User: How does this 74-residue minibinder sit on its target, a MarR family transcriptional regulator from Eubacteriales?

Target: MGTKNYISRGVSMIYRQGNRFCDRKLAEYHIGSGQNYFLTCIYEHQGINMYELAQLGHFDKGTVTKGIQKLEEQGYIRMQADEADKRIRHLYTTEKAAPILERLYEIRREWNQILTEGLTAEESAQAEQLISKMAENAWKCMNERESD

Starting design: QEVDEDEVNLLQVRVYYKLDEKDKPEIQRFRRAIRRARAAALSSDDGDDGYRVYQAALREFRRFLARKRRELAR

Model: Its first helix supplies most of the interface. Binder Val13 nestles among target Tyr43, Ala98, Leu101, Glu102 and Tyr105, while binder Asp4 and Asp6 form salt bridges with target Arg109 and Arg108, respectively. The second helix reaches target Glu44, His45, Glu128 and Gln129. All structures and outcomes here are predictions, with no measured affinities behind them.

User: What does a trial of arginine in place of binder Tyr51 give?

Model: A better predicted binder, which becomes the current lead. The tyrosine, in the third helix, has no steady target contact, and arginine only grazes target Ala125. So light a contact does not readily explain the gain.

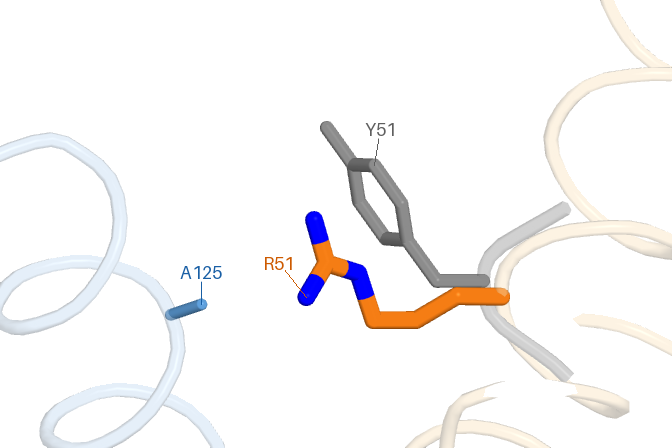
Arginine in place of Tyr51 near target Ala125, with the old side chain gray, the new one orange and target residues blue. The close-ups each come from a single predicted structure, whose polar contacts are dashed; the text follows the consensus of the predictions, so the two can differ.

User: And methionine in place of binder Asn9?

Model: This is a poorer predicted binder. The first-helix asparagine hydrogen-bonds to target Glu44 and rests against Tyr105. Methionine touches both, plus target Tyr43, but loses that bond, and binder Gln12 and Arg35 lose hydrogen bonds too. The added packing apparently cannot repay those losses.

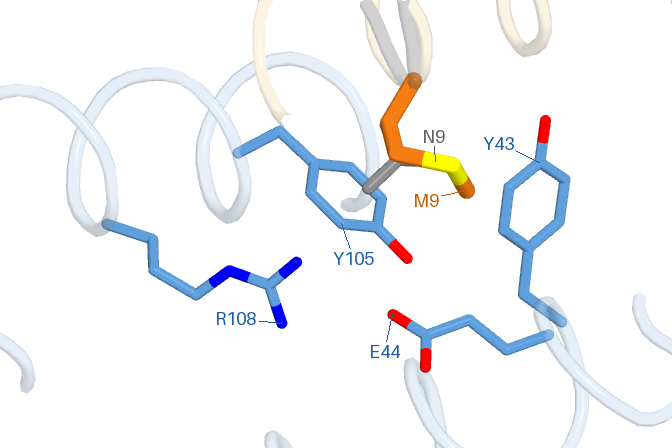
Methionine in place of Asn9, with target Tyr43, Glu44 and Tyr105.

User: What about asparagine in place of binder Asp6?

Model: Predicted binding is about the same, so the current lead stays. The first-helix aspartate lies against target Tyr105, Arg108 and Arg109. Neutral asparagine gives up Tyr105 and the Arg108 salt bridge, but a new bridge from binder Glu7 to target Arg109 may compensate.

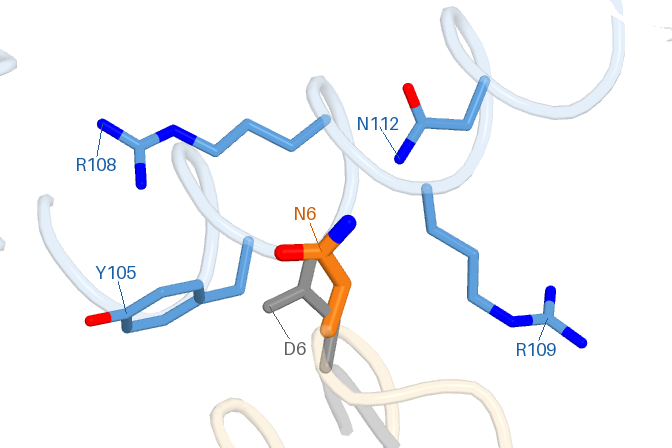
Asparagine in place of Asp6, with target Tyr105, Arg108 and Arg109.

User: How does arginine in place of binder Leu10 fare?

Model: It is a comparable predicted binder and is not kept. This first-helix position still meets target Tyr105 and Glu106 but leaves Glu102. Binder Glu7 gains a salt bridge to target Arg109 while binder Asn9 loses its hydrogen bond, possibly an even trade.

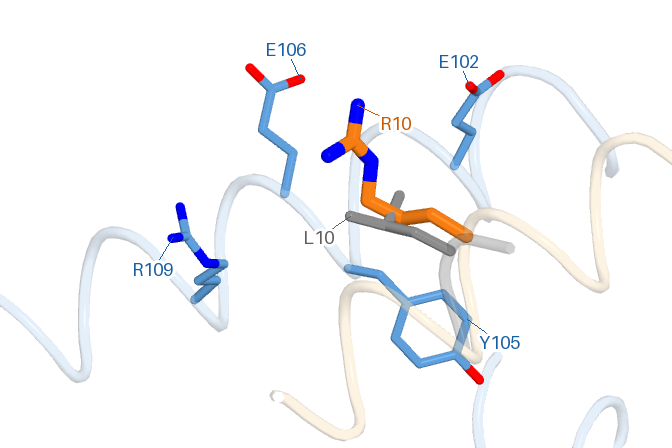
Arginine in place of Leu10, with target Glu102, Tyr105 and Glu106.

User: And isoleucine in place of binder Arg31?

Model: That mutation makes a far poorer predicted binder. In the current lead, the arginine extends from the second helix to form a salt bridge with target Glu44. Isoleucine hardly reaches that residue, suggesting that length and positive charge matter here.

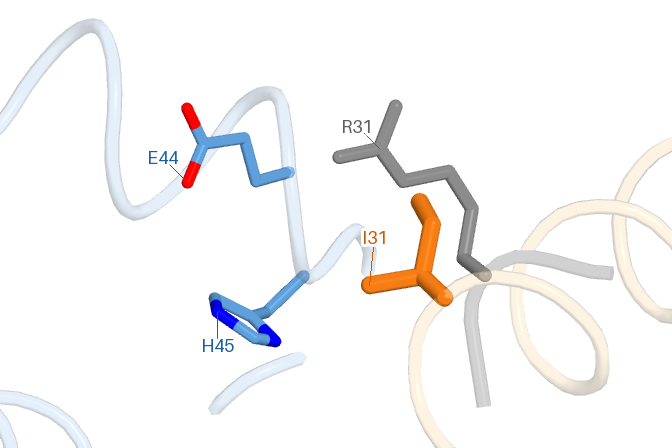
Isoleucine in place of Arg31, with target Glu44 and His45.

User: What happens with tryptophan in place of binder Glu7?

Model: The prediction is essentially unchanged, and the current lead stands. The first-helix glutamate only brushes target Arg109, whereas tryptophan lies against it. Binder Arg14 meanwhile loses its salt bridge to target Glu102, which may cancel any benefit.

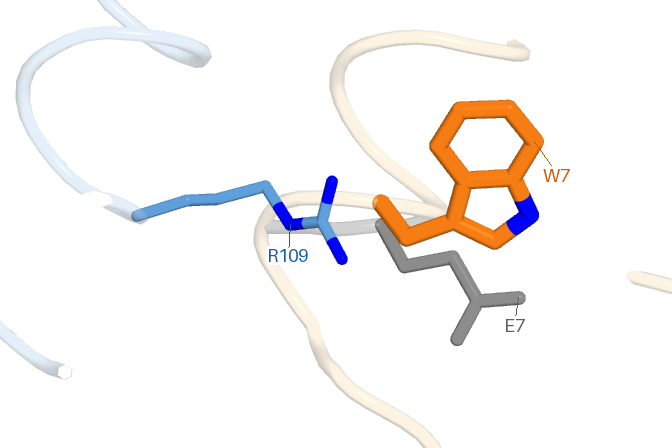
Tryptophan in place of Glu7, with target Arg109.

User: And phenylalanine in place of binder Gln12?

Model: The result is a poorer predicted binder. This first-helix glutamine touches target Tyr43 and hydrogen-bonds to it through both backbone and side chain. Phenylalanine keeps only the packing. Binder Arg31 gains a bond to that tyrosine's backbone, but the lost bonds seem to matter more.

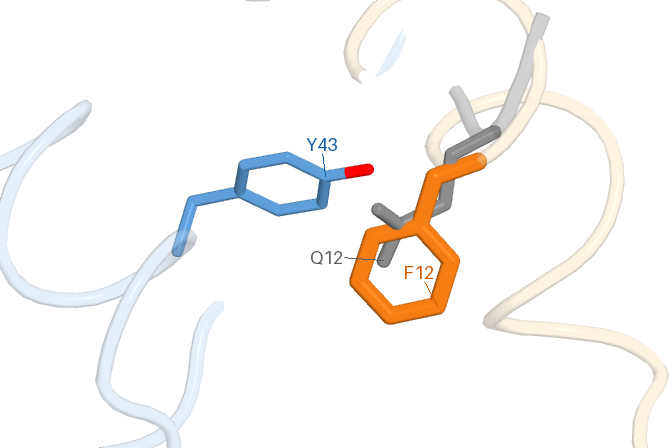
Phenylalanine in place of Gln12, with target Tyr43.

User: What does valine in place of binder Tyr17 do?

Model: It gives a much poorer predicted binder. From the first helix, the tyrosine contacts target Tyr43, Thr94, Glu95 and Ala98, and hydrogen-bonds to Thr93 and the Thr94 backbone. The variant cannot be placed reliably, so its contacts are unknown, but losing the ring and hydroxyl plausibly removes an anchor.

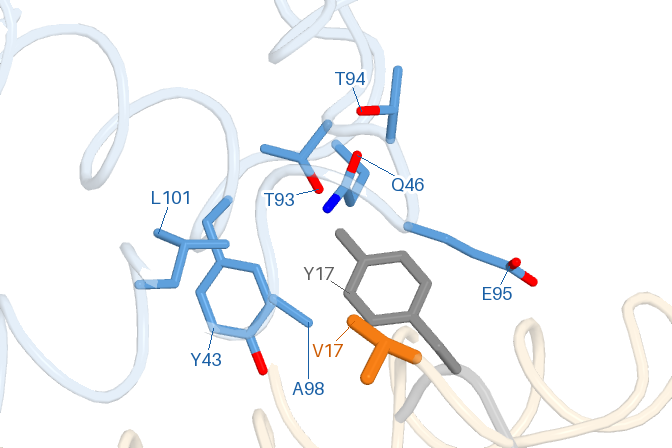
Valine in place of Tyr17, with target Tyr43, Thr93, Thr94, Glu95 and Ala98.

User: How about leucine in place of binder Asp6?

Model: It is a far poorer predicted binder, with no trustworthy position on the target. Leucine cannot reproduce aspartate's salt bridge to target Arg108, and a bulky hydrophobic group may be ill suited to this charged patch.

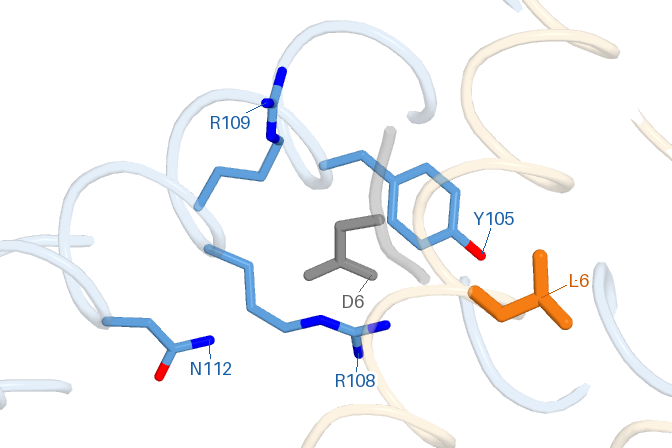
Leucine in place of Asp6, overlaid on the earlier design's pose, with target Tyr105, Arg108 and Arg109.

User: And serine in place of binder Asp6?

Model: Serine makes a poorer predicted binder. Of aspartate's partners it keeps only target Arg109, and binder Asp4 loses its salt bridge to that residue. Binder Arg51 gains one with target Glu128, apparently too little to compensate.

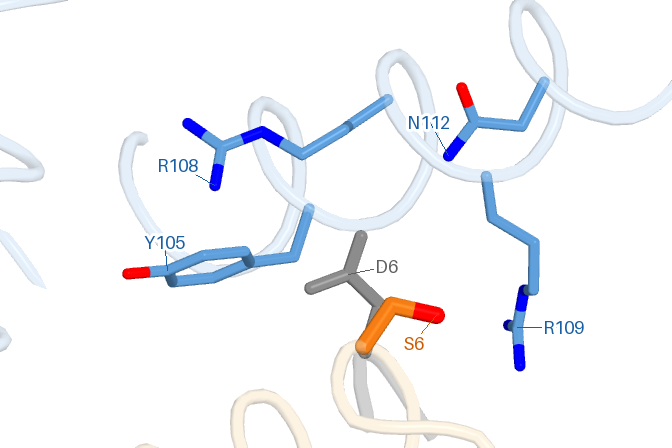
Serine in place of Asp6, with target Tyr105, Arg108 and Arg109.

User: What of glycine in place of binder Asp6?

Model: Predicted binding is level with the current lead, which stays. Glycine retains just a glancing contact with target Arg109, and binder Asn9 loses its bond to target Glu44. Aspartate's salt bridge therefore looks dispensable, though the contacts do not clearly explain why glycine fares better than serine.

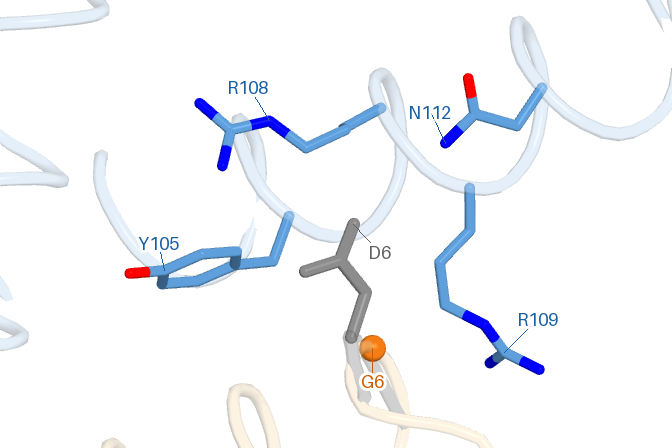
Glycine in place of Asp6, with target Tyr105, Arg108 and Arg109.

User: And tryptophan in place of binder Asp6?

Model: This trial yields a far poorer predicted binder. Tryptophan still meets target Tyr105, Arg108 and Arg109, but the salt bridge and binder Asn9's hydrogen bond disappear. Glycine loses both without penalty, so hydrophobic bulk is the likelier problem, as with leucine.

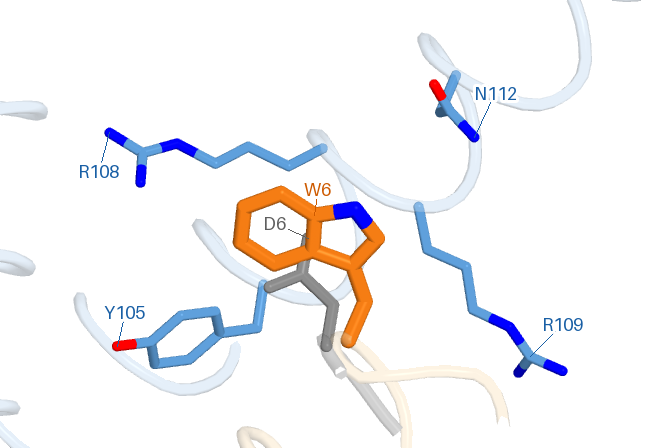
Tryptophan in place of Asp6, with target Tyr105, Arg108 and Arg109.

User: What follows from glutamine in place of binder Ser44?

Model: It is neither a better nor a poorer predicted binder, and is set aside. The serine, in a loop, skims target Gln129, and glutamine finds no lasting partner, so the position probably contributes little.

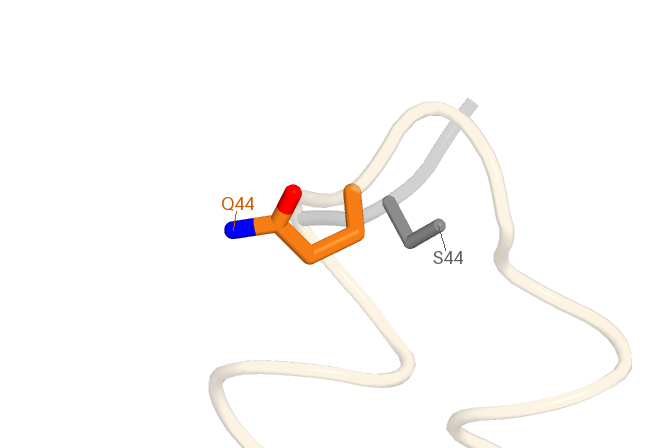
Glutamine in place of binder Ser44.

User: And leucine in place of binder Ala41?

Model: Predicted binding holds steady, and alanine stays. Either residue hydrogen-bonds from the second helix to target Gln129 through its backbone, which may be why the side chain matters little. A new salt bridge between binder Arg38 and target Glu128 brings no evident gain.

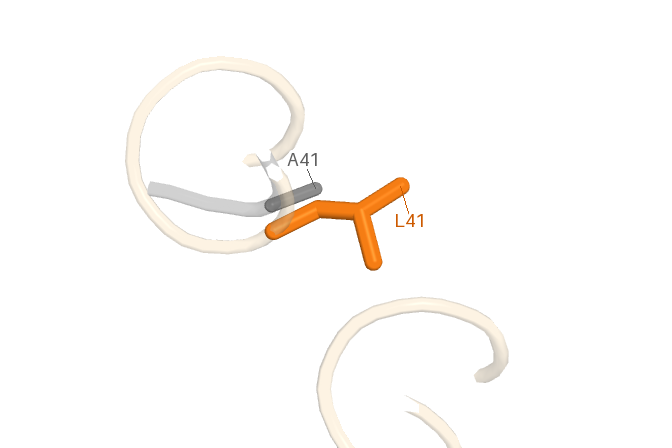
Leucine in place of binder Ala41.

User: How does serine in place of binder Gln12 fare?

Model: It is a far better predicted binder and becomes the current lead, retaining Arg51. Serine preserves the hydrogen bonds to target Tyr43 without glutamine's packing, and binder Glu7 now rests against target Arg109. Given the phenylalanine result, a small polar residue may let the helix seat more comfortably, though the contacts hardly account for so large a gain.

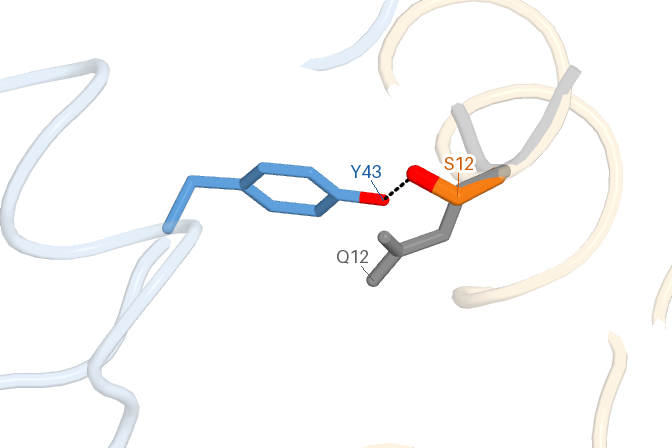
Serine in place of Gln12, with target Tyr43.

User: And valine in place of binder Tyr16?

Model: Against the current lead, it is a poorer predicted binder. The first-helix tyrosine leans on target Tyr43 and Gln46, while valine scarcely reaches Tyr43. Binder Glu5 also comes near target Glu44, so charge repulsion may add to the lost packing.

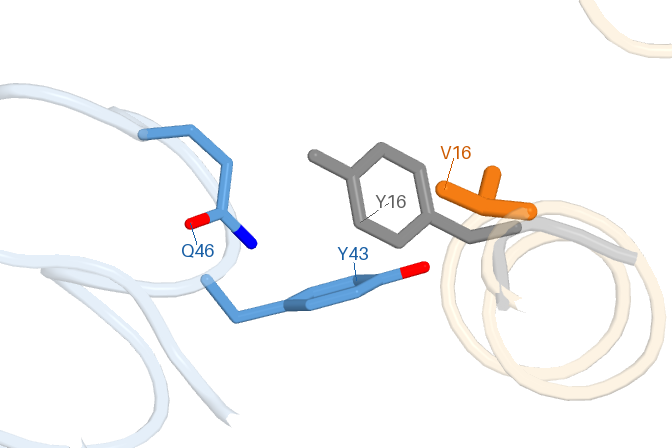
Valine in place of Tyr16, with target Tyr43 and Gln46.

User: What about methionine in place of binder Gln28?

Model: The mutation leaves predicted binding much the same and is not carried forward. The second-helix glutamine lightly touches target Glu44 and Gln46. Methionine makes fuller contact with Gln46, to no apparent advantage.

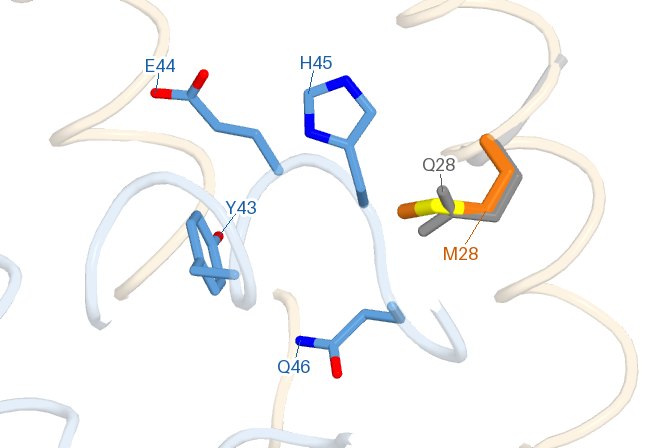
Methionine in place of Gln28, with target Glu44 and Gln46.

User: Which design is best overall?

Model: The one with arginine in place of Tyr51 and serine in place of Gln12. It is a far better predicted binder than the starting design, and its interface is modelled with confidence.

Final design: QEVDEDEVNLLSVRVYYKLDEKDKPEIQRFRRAIRRARAAALSSDDGDDGRRVYQAALREFRRFLARKRRELAR

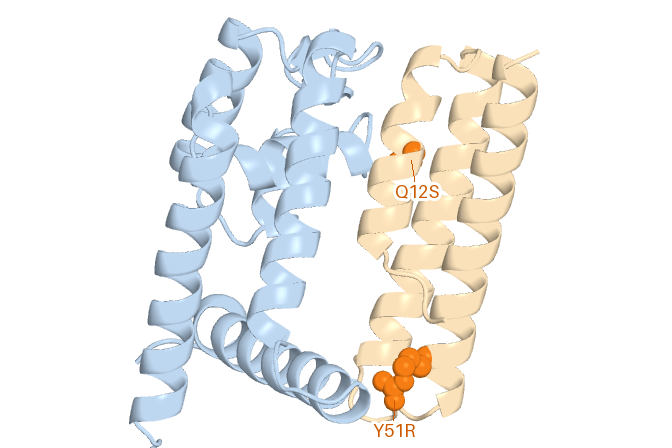
The final complex, with the target pale blue, the binder pale orange and the changed side chains as orange spheres.

User: What does this target want from a binder?

Model: The predictions favor a helix laid against target Tyr43 and Tyr105, with a small hydrogen-bonding residue at binder position 12 and tyrosines at 16 and 17. Binder Val13 is central to that surface, though no trial varies it. Target Glu44 appears to want polar partners, supplied by binder Asn9 and the long, positive Arg31. At the edge, arginine is favored over tyrosine at binder position 51.

Beside target Arg108 and Arg109, binder position 6 suits aspartate and tolerates asparagine or glycine, while serine fares worse. The predictions argue against bulky hydrophobic residues there, against shrinking either binder Tyr16 or Tyr17 to valine, and against trading the polar contacts at binder positions 9, 12 and 31 for hydrophobic side chains.